The starting design is a 122-residue nanobody (VHH) modeled against a YlxR domain-containing protein from Actinomycetes. All structures here are computed, and the binding outcomes are predicted from them rather than measured.

Target sequence: MSGRTHARVCPERTCVGCRERAAKSDLLRIVVIEGECVPDDRGTLPGRGAYVHPALVCFDLAVRRRAFPRAFRAQGPLDTAAARRYVEQAAP

Starting nanobody: DVQLVESGGGLVQPGGSLRLSCAASGFTISDYLMGWFRQAPGKEREFIGAIFRRDGSTFYAVSEKGRFTISRDNSKNTLYLQMNSLRPEDTAVYYCAALGYDSRSGRFEQYWGQGTLVTVSS

Modelled complex:
């Protein structure tokens, strides 16, 4: 049982690329819709999400580690091209 | 403040080797996730591999397995890419990247070098 405080730790998630814990606000939520990885920068899309730093190092690590098929329990290949472009454009 | 400077690119014949360097300033490379990318003309920037900040373990794209080796020298604050058995399709601008917590911005940031050109041609 938690102690006397009810202070909330800022929500954290694990980046599926680099495997580091980070504040949820620092991460991009990715969901799958009809076999496509879709960025969900507002957190409003339904379904299971995977979180990744919005940086190509982390996104490409996640792709190469097969993190998205695992997170979404996908049976076939996922299209990551549009999400990758989103990440590349969001990183200066 | 933060700067990544790649060097070591040049013209090399097929089958040759090159060692690229990425000198970092403004941060300590062992505190950052460091990676190598390349971009051939008309193509998207392609991930080569990364070296992790905590244990220095490496991860490579499958297509580059066995030919390329990533290492770092923390005393020189420098990241390396050793490329062997080079082929014409390895011709590209090679970039290093860093991802880590930047206390100035209060968030994780990604930094890029300006790149070094590698041309593999007979």
């Amino acid at each position: 049982m938690s102690g006397r405080t009810h202070a909330r730790v800022c929500p954290e998630r694990t980046c599926v690329g680099c495997r580091e814990r980070a504040a949820k606000s620092d991460l991009l939520r990715i969901v799958v819709i009809e076999g496509e990885c879709v960025p969900d920068d507002r957190g409003t899309l339904p379904g299971r999400g995977a979180y990744v730093h919005p940086a190509l190092v982390c996104f490409d690590l996640a792709v190469r580690r097969r993190a998205f098929p695992r997170a979404f329990r996908a049976q076939g290949p996922l299209d990551t091209a549009a999400a990758r472009r989103y990440v590349e454009q969001a990183a200066p | 403040d933060v700067q990544l400077v790649e060097s070591g690119g040049g013209l090399v014949q097929p089958g040759g080797s090159l060692r690229l360097s990425c000198a970092a300033s403004g941060f300590t490379i062992s505190d950052y996730l460091m990676g190598w990318f390349r971009q051939a003309p008309g193509k998207e920037r392609e991930f080569i591999g990364a070296i992790f900040r905590r244990d220095g373990s490496t991860f490579y794209a499958v297509s580059e397995k066995g030919r390329f080796t990533i290492s770092r020298d923390n005393s020189k604050n420098t990241l390396y890419l050793q490329m062997n058995s080079l082929r014409p399709e390895d011709t590209a601008v090679y970039y290093c990247a860093a991802l880590g917590y930047d206390s100035r911005s209060g968030r994780f940031e990604q930094y890029w070098g300006q790149g070094t050109l590698v041309t593999v041609s007979s």

Numbering is sequential along each chain and follows no antibody scheme. The binder's Leu33, Phe37, Phe47, Phe52, Phe59 and Trp112 cover a target helix that presents Leu56, Val57 and Leu61. In CDR3, Leu99, Phe108 and Gln110 lie along the preceding target loop, around His53 and Ala55. Salt bridges join binder Arg53 to target Glu20 and binder Glu44 to target Arg84. This design is the first reference.

## Round 1: L99N and F108W

Together, L99N and F108W are predicted to be beneficial. Binder Leu99 lies against target His53, Ala55 and Cys58, whereas the polar Asn99 touches Val57. At position 108, the larger ring keeps the contact with target His53. These contacts do not clearly explain the gain, and neither substitution can be credited alone. Both enter the reference.

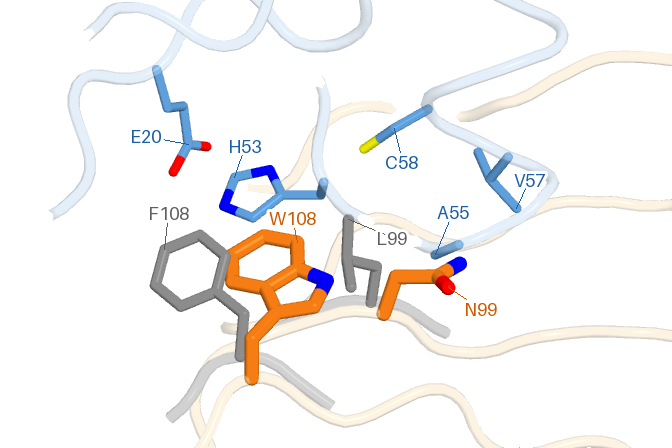
F108W and L99N near target His53, Ala55, Val57 and Cys58, with old side chains gray, new ones orange and target residues blue. Each close-up shows one of several predicted models, with close polar atoms joined by dashes; the text follows the consensus of the predictions, so the two can differ.

## Round 2: R53Y and N99S

R53Y with N99S is predicted to be neutral, so the reference stands. Binder Tyr53 rests against target Glu20 without arginine's salt bridge, but neighboring Arg54 picks one up, which may compensate. Binder Ser99 touches target Val57 just as asparagine does.

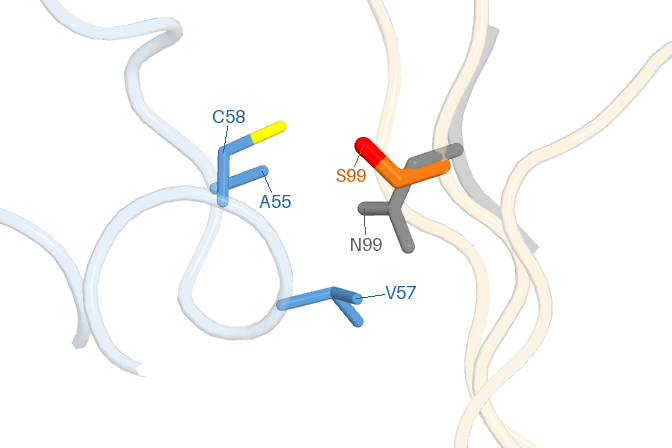
N99S beside target Ala55, Val57 and Cys58.

## Round 3: I29L and W108F

The prediction for I29L and W108F is essentially unchanged, and neither is kept. Binder position 29, in CDR1, has no lasting target contact with either side chain. Phe108 still meets target His53, suggesting that the smaller ring suffices here.

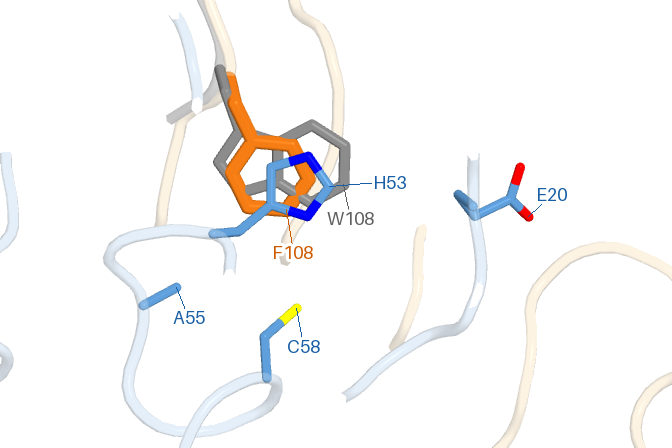
W108F with target Glu20, His53, Ala55 and Cys58.

## Round 4: L33D and E109Q

L33D and E109Q bring a large predicted loss. In CDR1, Leu33 sits against target Val57 and Leu61, while Asp33 only grazes Cys18. Binder position 109 hardly reaches target Pro92 in either form. The likelier cause is therefore the carboxylate, which is costly to strip of water beside a hydrophobic patch.

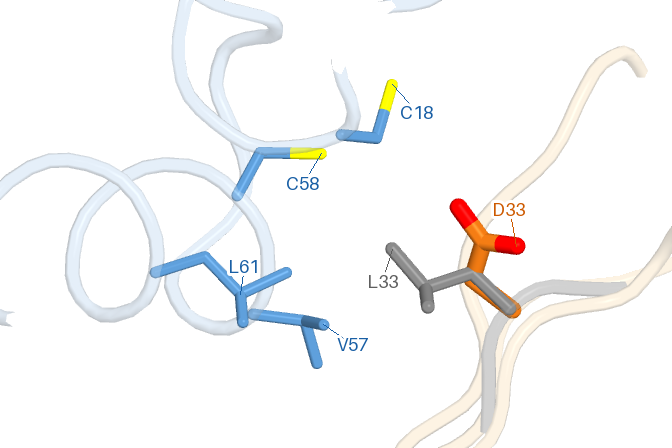
L33D among target Cys18, Val57, Cys58 and Leu61.

## Round 5: W108Y and Q110N

Combining W108Y with Q110N is predicted to be neutral. Binder Tyr108 keeps target His53 and adds Ala22 and Asp26. The shorter Asn110 still touches target Ala55 but lacks glutamine's hydrogen bond to the Leu56 backbone. These changes may offset each other, and the reference stays.

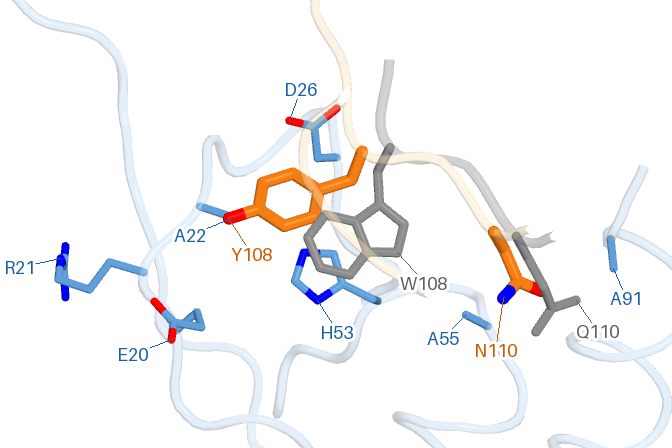
W108Y and Q110N near target Ala22, Asp26, His53 and Ala55.

## Round 6: F52Y and S105R

F52Y and S105R yield a predicted gain. In CDR2, Phe52 contacts target Cys18, Leu61 and Arg65. Tyrosine retains the packing on Cys18 and Leu61, reaches Arg19, and hydrogen-bonds to Arg65 and the Gly17 backbone. Binder Leu33 adds target Cys18 and Cys58, and binder Arg54 pairs with target Glu20, although some packing on target Arg64 and Val57 goes.

Binder position 105 makes no persistent contact before or after, so the new hydroxyl is a plausible explanation, though it is not tested alone. This variant becomes the reference.

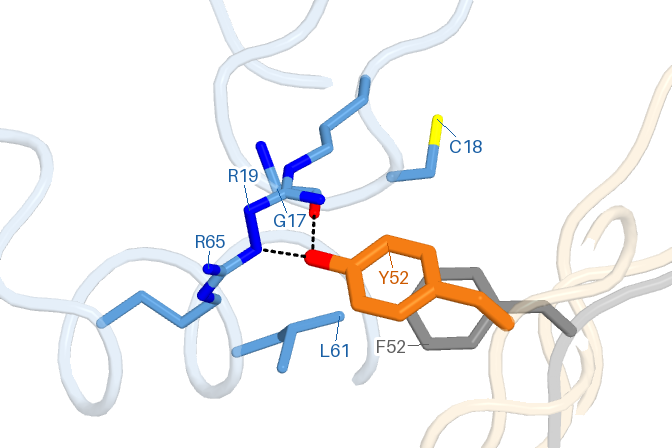
F52Y with target Gly17, Cys18, Arg19, Leu61 and Arg65.

## Round 7: Y52R and N99T

The Y52R and N99T pair is predicted to be strongly deleterious. Binder Arg52 gives up tyrosine's hydrogen bonds and puts a positive charge near target Arg65, probably repelling it. In the current reference, binder Asn99 hydrogen-bonds to target His53 and touches Ala55 and Cys58; threonine meets only Val57. Both substitutions may contribute.

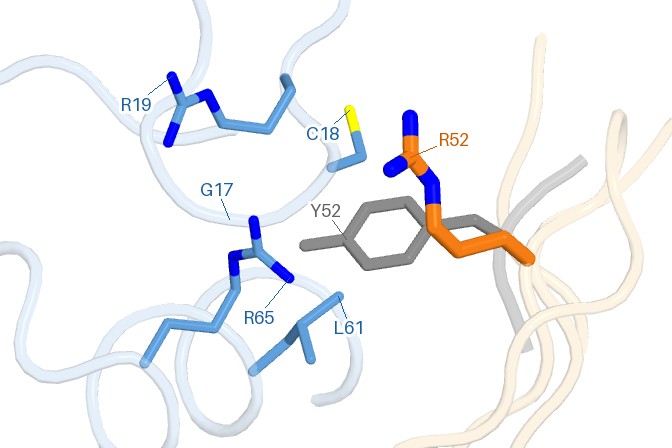
Y52R near target Gly17, Leu61 and Arg65.

## Round 8: Y52W and R53S

Y52W plus R53S gives a predicted loss. Binder Trp52 hydrogen-bonds to the target Cys18 backbone but reproduces neither tyrosine's packing nor its bonds to Gly17 and Arg65. Short, uncharged Ser53 only brushes target Glu20, so that position's salt bridge also disappears.

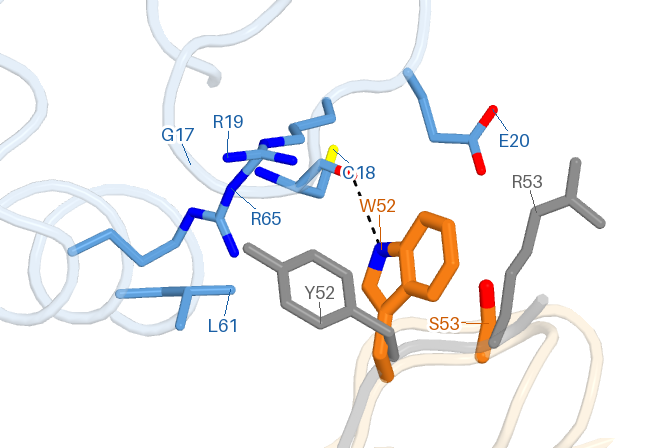
Y52W and R53S beside target Gly17, Cys18, Glu20 and Arg65.

## Round 9: N99H and Q110W

With N99H and Q110W, the predicted loss is large. The variant cannot be placed reliably on the target, leaving its contacts unknown. Binder Asn99 and Gln110 both adjoin target Ala55 in the reference, so bulkier rings may not fit there.

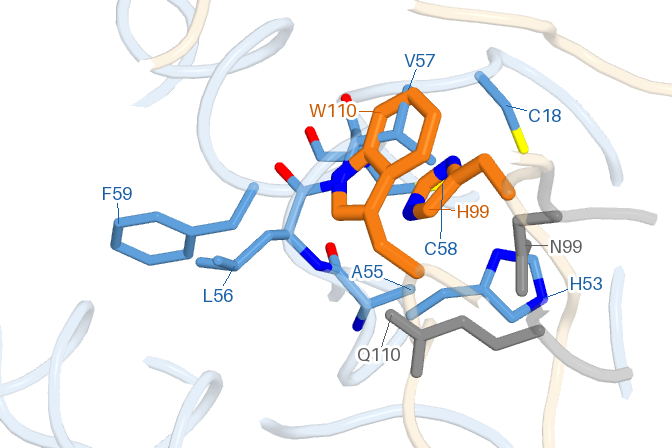
N99H and Q110W overlaid on the reference pose, near target His53, Ala55, Leu56 and Cys58.

## Round 10: R53H and F59Q

R53H and F59Q are predicted to be deleterious. Binder His53 touches target Glu20 but, being mostly uncharged, does not replace the salt bridge. Binder Gln59 stays on target Leu61 and trades Arg65 for Arg64, while binder Tyr52 loses its hydrogen bond to Arg65. Weaker charge pairing and the missing aromatic face could both matter.

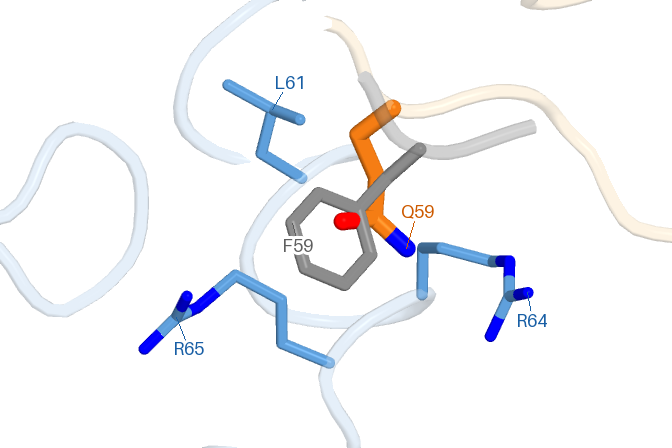
F59Q alongside target Leu61, Arg64 and Arg65.

## Round 11: Y52F and R53N

For Y52F with R53N, the prediction is a loss. Without the hydroxyl, binder Phe52 forms no hydrogen bonds and retains only target Leu61. Asn53 scarcely reaches target Glu20, and binder Leu33 loses target Cys18, Cys58 and Leu61. This fits a useful role for the hydroxyl, but the simultaneous loss of a salt bridge obscures its share.

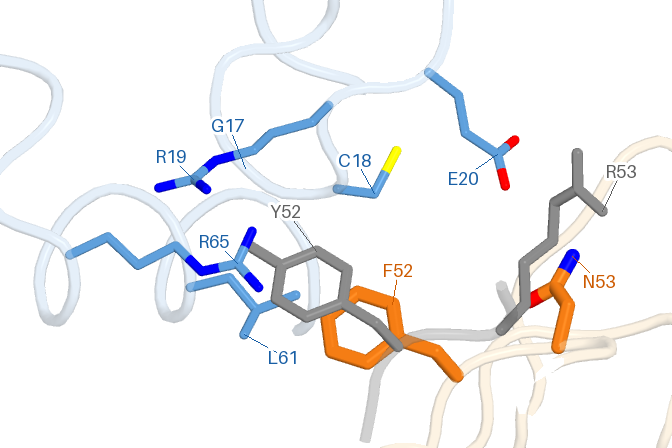
Y52F and R53N with target Gly17, Glu20, Leu61 and Arg65.

## Round 12: Y52R and N99L

Y52R, now paired with N99L, produces a large predicted loss. Binder Leu99 lies against target His53 and Cys58 but cannot supply asparagine's hydrogen bond. Arg52 again approaches target Arg65, and binder Phe47 and Ala50 come off target Leu61. A similar result with different partners at position 99 strengthens the case for charge repulsion.

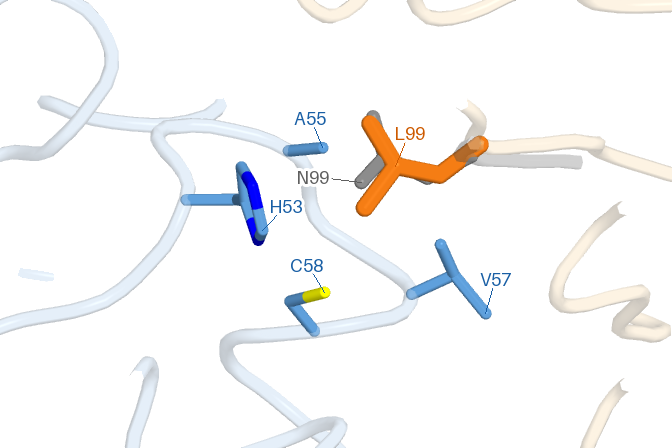
N99L beside target His53, Ala55, Val57 and Cys58.

## Round 13: Y52E and W108D

Y52E together with W108D is predicted to be neutral. Binder Glu52 exchanges tyrosine's contacts for a salt bridge to target Arg65. Binder Asp108 loses tryptophan's contacts with target Glu20 and Ala22, but forms a hydrogen bond to His53 and a backbone hydrogen bond with Asp26, despite that residue's like charge. The new polar interactions may balance the lost packing. The reference is retained.

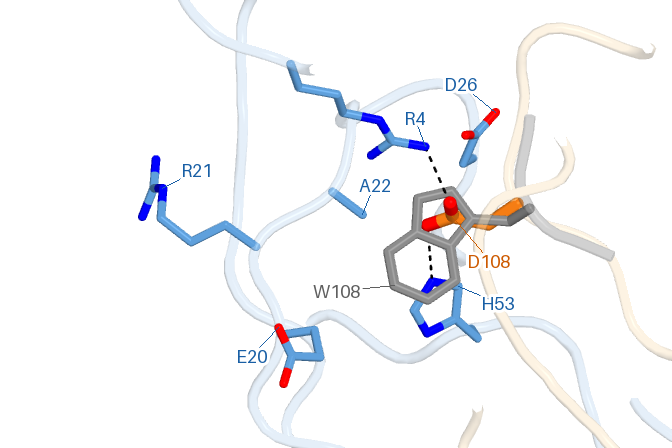
W108D near target Glu20, Ala22, Asp26 and His53.

## Round 14: M34F and W108K

The combination of M34F and W108K is predicted to be deleterious. Binder Trp108 spans target Glu20, Ala22, Asp26 and His53; lysine keeps only His53 and forms no salt bridge with either acid. Binder position 34 merely skims target Val57 either way, but it usually points into the nanobody core, so an indirect effect is also possible.

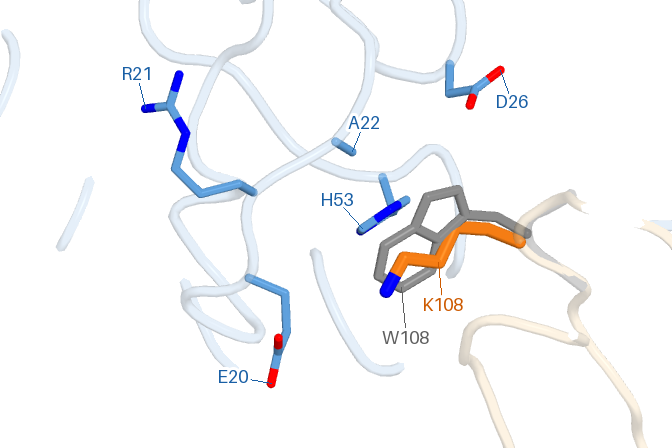
W108K with target Glu20, Ala22, Asp26 and His53.

## Round 15: L33F and R53Y

L33F and R53Y lead to a large predicted loss. Binder Phe33 touches the same target residues as leucine, yet binder Phe47 and Ala50 lose target Leu61, and Tyr52 loses its bond to target Gly17. The larger ring may be displacing its neighbors. Binder Tyr53 also forfeits the salt bridge to target Glu20.

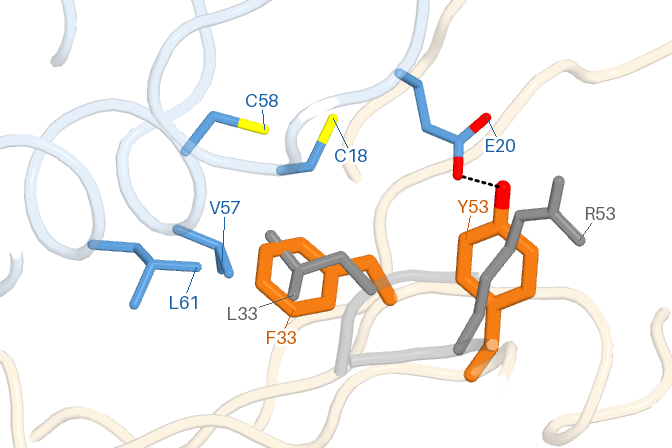
L33F and R53Y among target Cys18, Glu20, Val57, Cys58 and Leu61.

## Round 16: W108N and Q110L

W108N with Q110L is predicted to be strongly deleterious. No dependable docked arrangement emerges, so contacts cannot explain the result. The pair removes a broad ring from beside target His53 and an amide from beside target Ala55, which might unsettle CDR3.

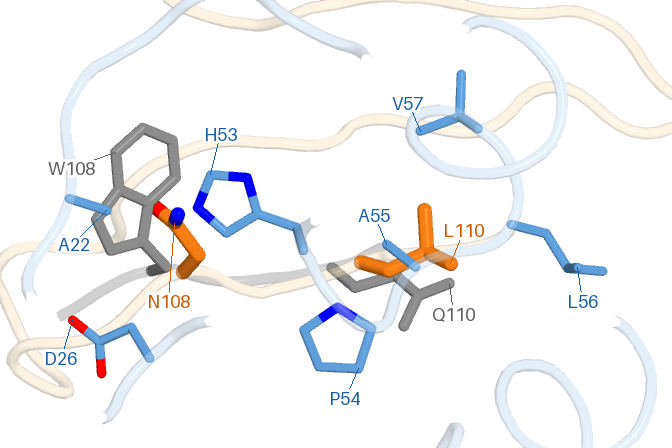
W108N and Q110L overlaid on the reference pose, near target Asp26, His53, Ala55 and Leu56.

## Round 17: L33F and Y52Q

Pairing L33F with Y52Q gives a large predicted loss. Binder Gln52 replaces tyrosine's network with a hydrogen bond to the target Cys18 backbone. Phe33 keeps leucine's partners, but binder Phe47 and Ala50 again leave target Leu61, and binder Arg54 loses its salt bridge to target Glu20. Crowding at position 33 remains plausible, though not isolated.

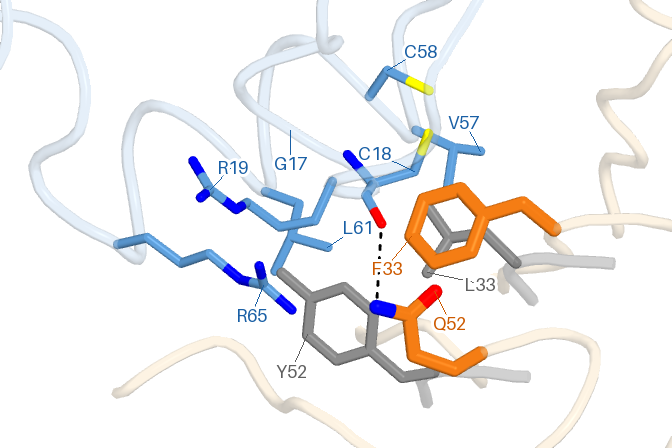
L33F and Y52Q near target Gly17, Cys18, Val57, Leu61 and Arg65.

## The final design

The best design is the round 6 reference, carrying F52Y, L99N, S105R and F108W, with a large predicted gain over the start and a confidently modeled interface.

Final nanobody: DVQLVESGGGLVQPGGSLRLSCAASGFTISDYLMGWFRQAPGKEREFIGAIYRRDGSTFYAVSEKGRFTISRDNSKNTLYLQMNSLRPEDTAVYYCAANGYDSRRGRWEQYWGQGTLVTVSS

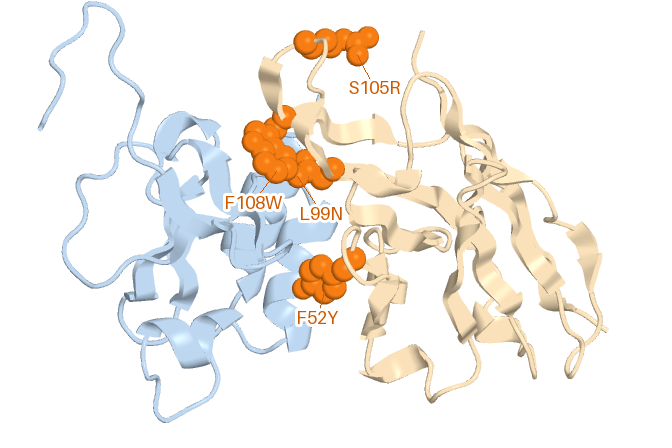
The whole final complex, with the target pale blue, the binder pale orange and side chains that differ from the start as orange spheres.

The predictions favor hydrophobic cover over target Leu56, Val57 and Leu61, supplied by binder Leu33 and the aromatics Phe37, Phe47, Phe59 and Trp112; of those rings, only Phe59 is varied. Around this patch they favor matched polar groups: tyrosine at binder position 52 to link target Gly17 and Arg65, and arginines at 53 and 54 facing target Glu20. Binder Glu44, also unvaried, pairs with target Arg84 and Arg85. In CDR3, the preferred arrangement is a small polar residue at 99, an aromatic at 108 and an amide at 110, although acids at 52 and 108 are tolerated together.

Because the substitutions come in pairs, individual preferences remain inferences. The predictions argue against aspartate or a bulky ring at binder position 33, positive charge at 52 or 108, giving up Arg53 once Tyr52 is in place, and hydrophobic replacements at 110 alongside other CDR3 changes.